Tuning a nanobody against a WXG100 family protein

The surface this nanobody covered was a stretch of helices on a WXG100 family type VII secretion target from Actinomycetes. It offered a few hydrophobic footholds, made of phenylalanine, valine and isoleucine, among many acidic and amide side chains. Nothing was measured in a lab: every structure and outcome here was computed.

The target sequence: MAINGMQQSEESATRNGVQALEMAFSGITKCRQDVENTKNNLMSHYKGSDGKAFMDLVTAWEEKADVILVNVQDMIETLNQTLSEHGKQQGAAVDSINREYAQSDAVFDALRG

The starting nanobody: QVQLVETGGGLVQPGGSLRLSCTASGFTLRDYYTKWVRQAPGKGLEWLSGISRRSGLITYADSVKGRFTISRDNAKNTLYLQMNSLQPDDTAVYFCAALGLRYDSSSRRRRLYYYWGQGTQVTVSS

Folding the sequences together gives this model.
Amino acid sequence: MAINGMQQSEESATRNGVQALEMAFSGITKCRQDVENTKNNLMSHYKGSDGKAFMDLVTAWEEKADVILVNVQDMIETLNQTLSEHGKQQGAAVDSINREYAQSDAVFDALRG
Amino acid sequence: QVQLVETGGGLVQPGGSLRLSCTASGFTLRDYYTKWVRQAPGKGLEWLSGISRRSGLITYADSVKGRFTISRDNAKNTLYLQMNSLQPDDTAVYFCAALGLRYDSSSRRRRLYYYWGQGTQVTVSS
């Protein structure tokens, strides 16, 4: 039925979105780690006020990356909750539709007779 | 008073195991993204593992996947790191941290709140 096919299509798109966000989380996490490692390597060779300015900029970048990571994680959790609610609503909708068809058939039969 | 306290570090032989605990007071760990990070001597911070708010989505760095297990006991407000198959390269100070975005009324913006423990030393040596 078209209704069931539409819900499965939306669930597939949502699962694809979750996968993309999980890949983004992993990629940003790795990038943040590379930046941290680079920061520490350069600190060992770069001192003075220019070093402090660089450290401040990198630290600010890391804080922004952490904000993004928290937001991406919140989005993943929201989409996973949506997948759970879609499963419940799809089951309830199917039950409701089946109940409606049974009632409609009974009414239809009564009107003929 | 907001505090994170790590315990469970110590000296262990290669191949050994340790379980780290991180107990929060003054806030609820479940409301924050929580993580374990380590710092080996002379190196920068290395992220190891994290556990998301509420749903408990878990992630691991490739360097520890399969050997370390993160878990959170919400009733005890405690984060754990079970470390198995320890090697000398795992020698470090281990920190737990919690971060979250919360509205800060004084600045009228959402701010990143970052709490860190003082760390616990893990030494893997024969």
């Amino acid at each position: 039925m078209a209704i069931n096919g539409m819900q499965q299509s939306e669930e597939s798109a949502t699962r694809n979105g979750v996968q993309a966000l999980e890949m983004a989380f992993s990629g940003i996490t790795k990038c943040r780690q590379d930046v941290e490692n680079t920061k520490n390597n350069l600190m060992s060779h770069y001192k003075g006020s220019d070093g402090k300015a660089f450290m401040d900029l990198v630290t600010a970048w890391e804080e922004k990356a952490d904000v993004i990571l928290v937001n991406v994680q919140d989005m993943i959790e929201t989409l996973n909750q949506t997948l759970s609610e879609h499963g419940k609503q799809q089951g309830a909708a199917v039950d409701s539709i089946n109940r409606e068809y049974a009632q409609s058939d009974a009414v239809f039969d009564a009107l003929r007779g | 008073q907001v505090q994170l306290v790590e315990t469970g570090g110590g000296l262990v032989q290669p191949g050994g195991s340790l379980r780290l605990s991180c107990t929060a007071s003054g806030f609820t760990l479940r409301d924050y993204y929580t993580k374990w990070v380590r710092q080996a001597p002379g190196k920068g911070l290395e992220w190891l593992s994290g556990i998301s708010r509420r749903s408990g989505l878990i992630t691991y760095a490739d360097s520890v996947k399969g050997r370390f297990t993160i878990s959170r006991d919400n009733a005890k407000n405690t984060l754990y790191l079970q470390m198995n198959s320890l090697q000398p390269d795992d020698t470090a100070v281990y920190f737990c941290a919690a971060l979250g975005l919360r509205y800060d009324s004084s600045s009228r913006r959402r701010r990143l709140y970052y709490y860190w423990g003082q760390g616990t030393q893990v030494t893997v040596s024969s």

Residues are numbered sequentially along each chain, with no antibody numbering scheme. In the starting model, the binder's CDR1 loop rested on target F25 and Q73, CDR2 reached F25 and the region from Q73 to E77, and CDR3 covered D66, V67 and V70. The binder's framework met target T29, Q33 and E36. This nanobody was the first working design, meaning the best so far, to which each new mutation was added and against which it was judged.

1. R53T replaced a CDR2 arginine that formed a salt bridge with target D74. The modelled interaction got much weaker, and the binder could no longer be placed with confidence. Threonine is short and neutral, so it probably had neither the reach nor the charge to pair with that aspartate.

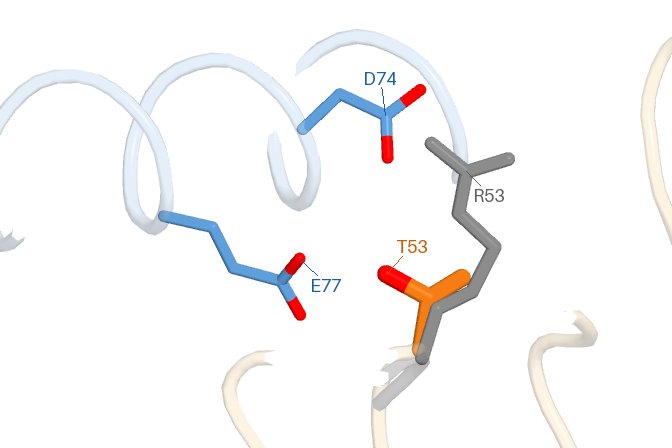
R53T beside target D74 and E77, with the old side chain in gray, the new one in orange and target residues in blue. Dashes in these pictures mark polar contacts in a single prediction; some don't hold up in repeat predictions, and the text doesn't count them.

2. Y33V changed the CDR1 tyrosine that lay against target F25 and Q73. The result was a far weaker modelled interaction, with no reliable binding pose. A small, branched valine likely could not fill the space that the broad tyrosine ring had occupied.

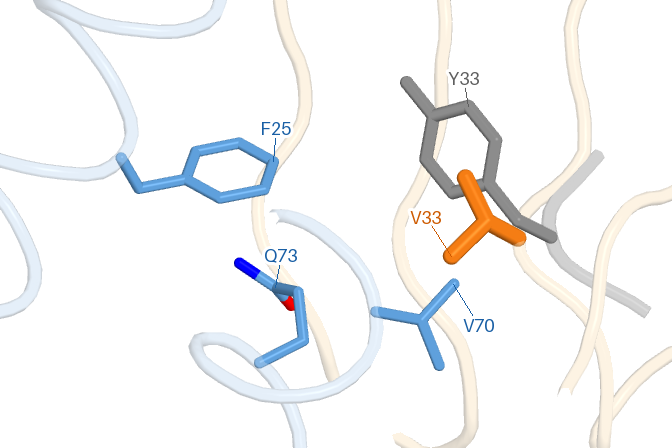
Y33V with target F25, V70 and Q73.

3. T34S removed a methyl group from the next CDR1 residue, which had no consistent contact with the target. The modelled interaction was essentially unchanged. Serine did not engage the target either, suggesting that the methyl mattered little, and the starting nanobody remained the working design.

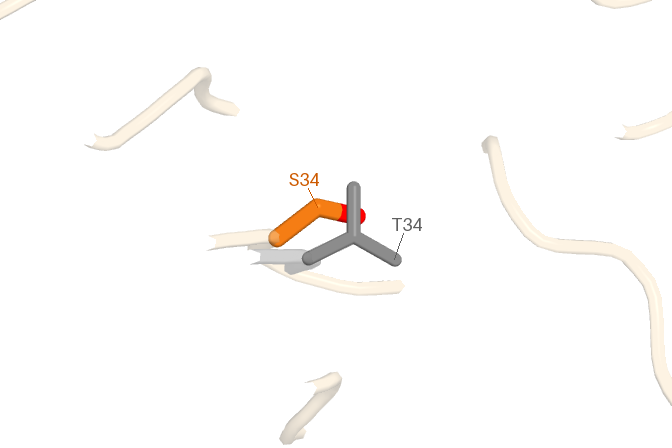
T34S, with no target residue near enough to draw.

4. T34M put a longer, hydrophobic side chain in place of that same noncontacting threonine. The modelled interaction got stronger, and the mutation joined the working design. Methionine made no lasting target contact itself, but binder G56 gained a backbone hydrogen bond to target E77. This position usually points into a nanobody's core, so fuller internal packing may have helped position CDR2.

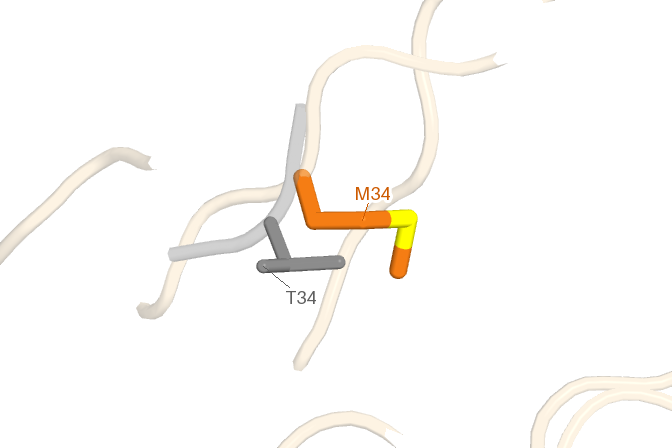
T34M, with no target residue within drawing range.

5. Y114Q exchanged a CDR3 tyrosine, hydrogen bonded to target D66, for glutamine. This strengthened the modelled interaction, making T34M+Y114Q the working design. Glutamine only grazed target E63 and D66, so the contacts did not explain the gain. Perhaps a slimmer, neutral side chain let the loop settle more comfortably.

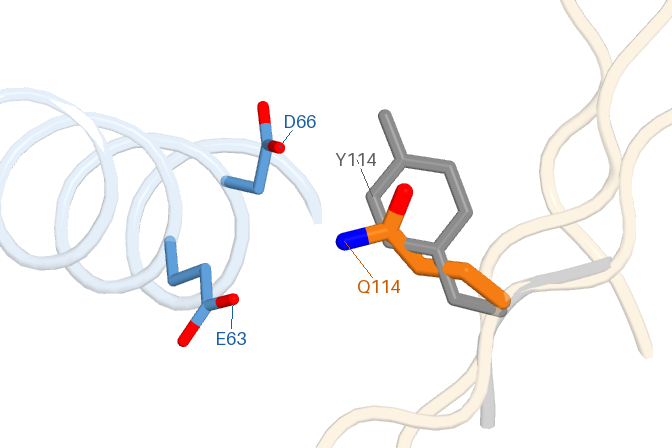
Y114Q next to target E63 and D66.

6. I58W introduced tryptophan at a CDR2 position where isoleucine had no regular target partner. The modelled interaction became much weaker, and no dependable pose emerged. The isoleucine may have supported the binder's own structure in a space poorly shaped for a bulky double ring.

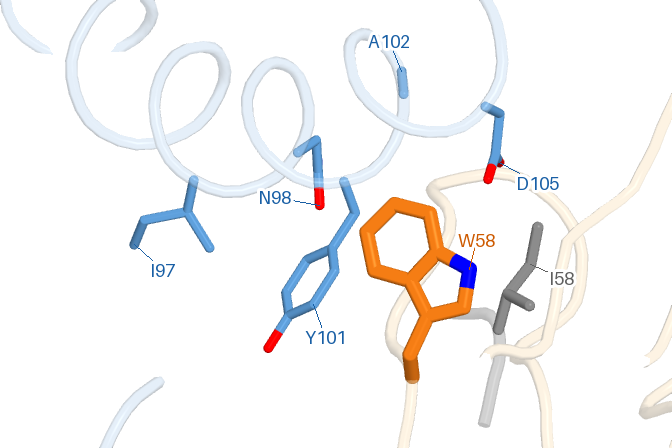
I58W with target I97, N98, Y101, A102 and D105.

7. L57V shortened a CDR2 leucine that, in the working design, leaned on target F25 and Q73. The modelled interaction weakened. Valine sat against target I76 and E77 instead, and although binder E46 picked up target Q33, binder Y33 lost F25 and binder S55 lost its backbone hydrogen bond to E77. Valine was probably too short to reach the target's phenylalanine.

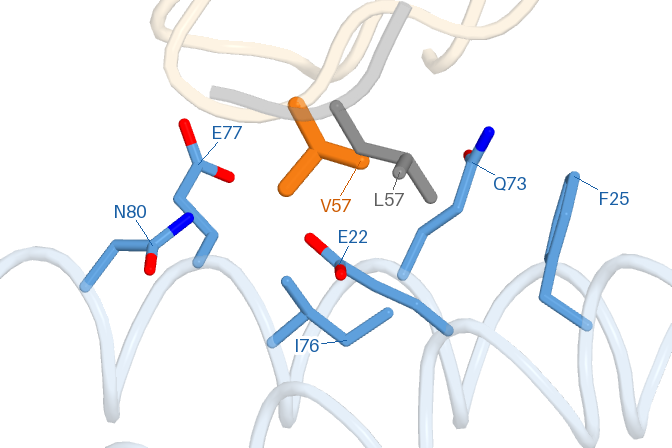
L57V among target E22, F25, Q73, I76, E77 and N80.

8. T59F placed an aromatic ring where a CDR2 threonine touched target F25. A weaker modelled interaction followed. The ring still met F25, and binder L45 added a backbone hydrogen bond to target E36, but binder Y33 and L57 both came away from F25, and the bond from binder G56 to target E77 disappeared. The larger residue seems to have crowded out its neighbours.

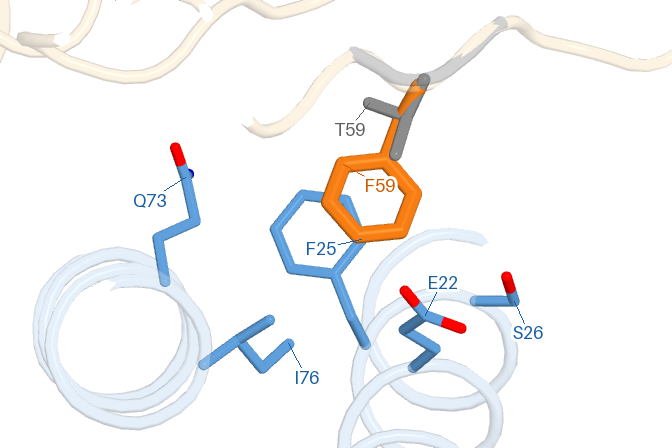
T59F with target E22, F25, S26, Q73 and I76.

9. Y33E swapped the tyrosine resting on target F25 and Q73 for a negatively charged glutamate. The modelled interaction got weaker. The binder adopted a different pose, in which glutamate touched and hydrogen bonded to target S26. A carboxylate is a poor partner for the face of a phenylalanine, and the new polar contact apparently did not make up for the lost ring.

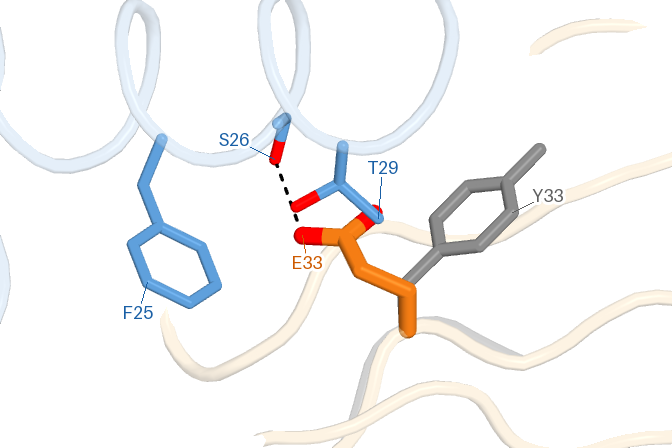
Y33E alongside target F25, S26 and T29.

10. R110S replaced a CDR3 arginine that only brushed target N71 and D74. With serine, the modelled interaction was weaker, and the position kept no consistent target contact. Charges attract over a distance, so arginine may have helped near this acidic surface even without a settled salt bridge.

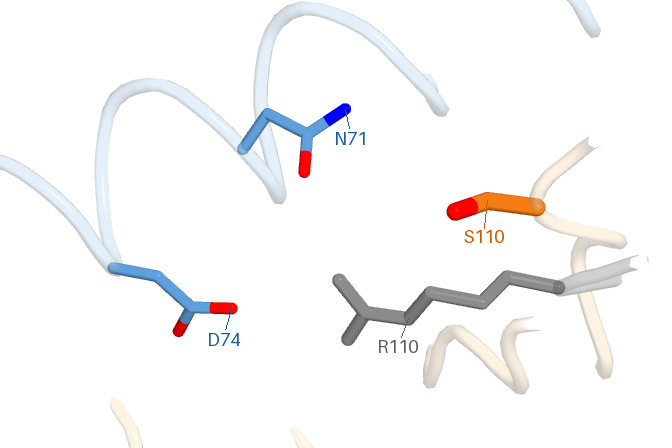
R110S with target N71 and D74.

11. I58A cut the noncontacting CDR2 isoleucine back to a methyl group. The modelled interaction weakened sharply. The pose shifted, leaving alanine just within reach of target Q73. Binder E46 and W47 gained packing against target Q33 and F25, respectively, while binder Y33 and L57 lost F25 and binder G56 lost its bond to target E77. Since tryptophan had also fared badly, CDR2 probably relied on a support of about isoleucine's size.

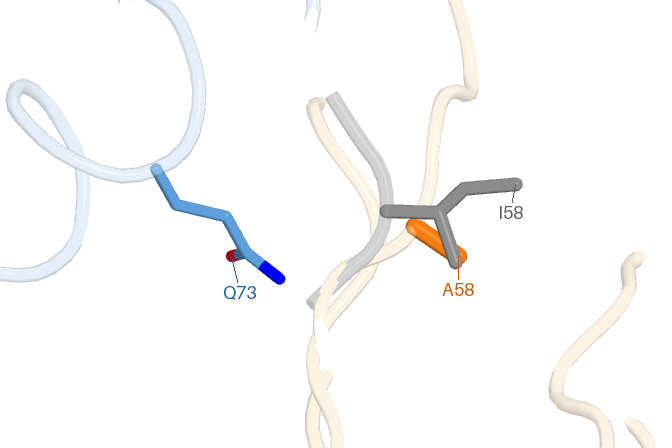
I58A with target Q73.

12. R110L substituted leucine for the arginine at the fringe of target N71 and D74. This design had a much weaker modelled interaction and no trustworthy pose. Like serine, leucine removed the positive charge, and putting a greasy group in polar surroundings may have added to the cost.

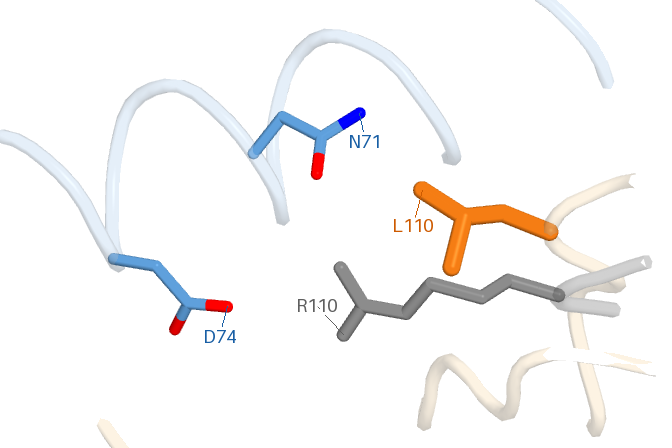
R110L with target N71 and D74.

13. Q114D turned the glutamine that lightly touched target E63 and D66 into aspartate. The modelled interaction got far weaker. The binder shifted, and aspartate found no steady partner. Repulsion from those acidic target residues was a likely cause, one that neither tyrosine nor glutamine would have faced.

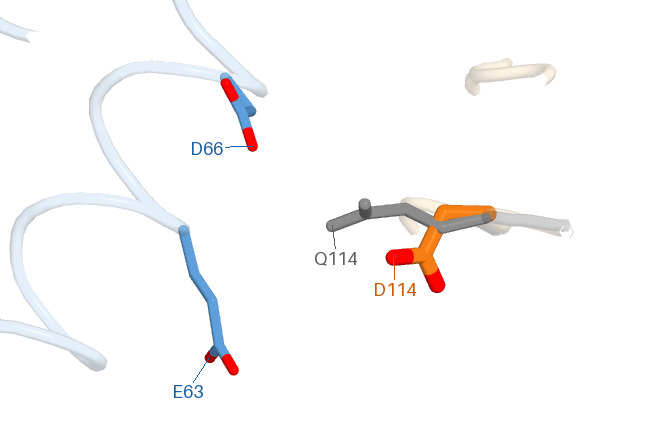
Q114D with target E63 and D66.

14. L57F gave an aromatic ring to the position where leucine met target F25 and Q73. The modelled interaction grew stronger, and the working design became T34M+L57F+Y114Q. Phenylalanine kept both partners and extended to target E22 and I76. Binder G56 added a backbone hydrogen bond to target N80 and binder L112 gained packing against target D66, although binder Y33 lost F25. The ring likely spanned a patch that leucine and valine could only partly cover.

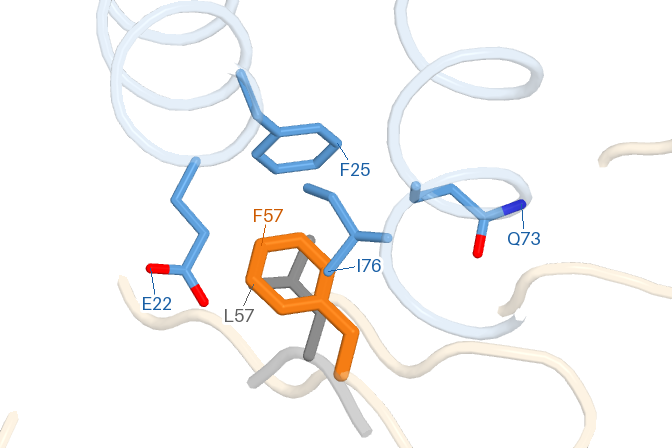
L57F with target E22, F25, Q73 and I76.

15. S52N enlarged a CDR2 serine that sat against target E77 and hydrogen bonded to it. The modelled interaction came out weaker. Asparagine barely reached target Q73 and E77, and binder R53, S55 and G56 all lost their backbone hydrogen bonds to E77. A new salt bridge from R53 to E77 and a backbone bond from binder L45 to target E36 did not compensate. Serine's small size probably let the loop close around the glutamate.

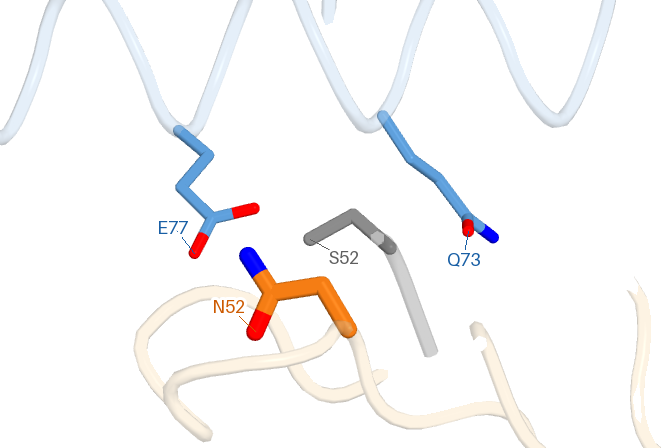
S52N beside target Q73 and E77.

16. R53K put lysine in place of the arginine that made a salt bridge to target D74 and a backbone hydrogen bond to E77. The modelled interaction became far weaker. The binder took a different pose, with lysine only skimming target E63. Taken with R53T, this suggested that charge alone was insufficient, and that arginine's reach and flat, hydrogen-bonding tip mattered.

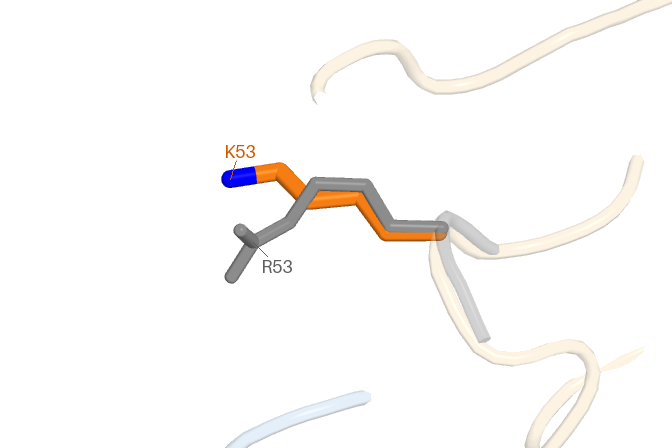
R53K, with no target residue close enough to draw.

17. L112V shortened a CDR3 leucine nestled against target D66 and V67. It left the modelled interaction much weaker. The pose moved and valine landed on target F25, while binder L45 lost its packing against target E36 and binder L99 lost target D66. Leucine's extra length may have been needed to seat CDR3 on its part of the helix.

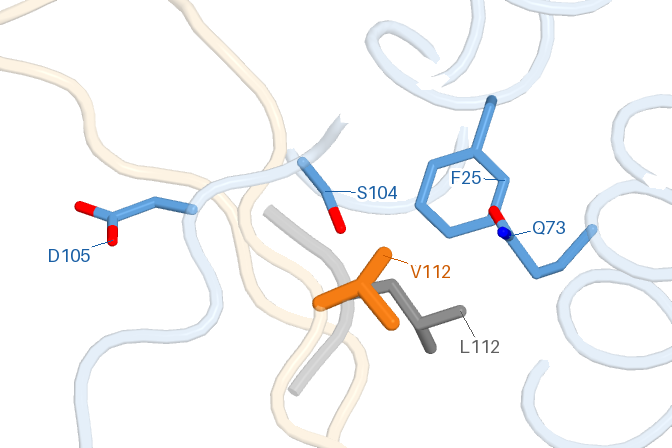
L112V with target F25, Q73, S104 and D105.

The best design overall was design 14, carrying T34M+L57F+Y114Q. Its modelled interaction was far stronger than that of the starting nanobody, and its interface was predicted with confidence.

Its sequence: QVQLVETGGGLVQPGGSLRLSCTASGFTLRDYYMKWVRQAPGKGLEWLSGISRRSGFITYADSVKGRFTISRDNAKNTLYLQMNSLQPDDTAVYFCAALGLRYDSSSRRRRLYQYWGQGTQVTVSS

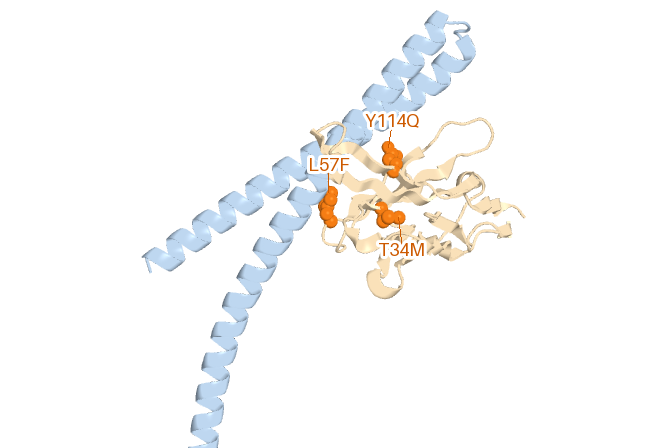
The whole final complex, with the target in pale blue, the binder in pale orange and side chains that differ from the start as orange spheres.

What did this target want from a binder? The predictions favored a CDR2 fitted closely around target E77, with a small serine at binder position 52 and backbone hydrogen bonds from binder R53 through G56. They favored arginine at 53 for target D74, phenylalanine at 57 across the patch around target F25 and I76, and a modest threonine at 59. In CDR1, they preferred tyrosine at 33, against target Q73.

In CDR3, binder L99, L101 and L112 covered target D66, V67 and V70, while framework residues L45 and W47 held the region of target T29, Q33 and E36. Of these binder residues, only L112 was varied, and leucine was preferred to valine. At the edges, the predictions favored a positive arginine at binder position 110 and a neutral glutamine at 114. Behind the interface, they favored methionine at 34 and isoleucine at 58.

The changes to avoid in the binder, by these predictions, were shrinking 33, 57 or 112 to valine, enlarging 52 or 59, making 58 much larger or smaller, placing an acid at 33 or 114, and giving up the arginine at 53 or 110.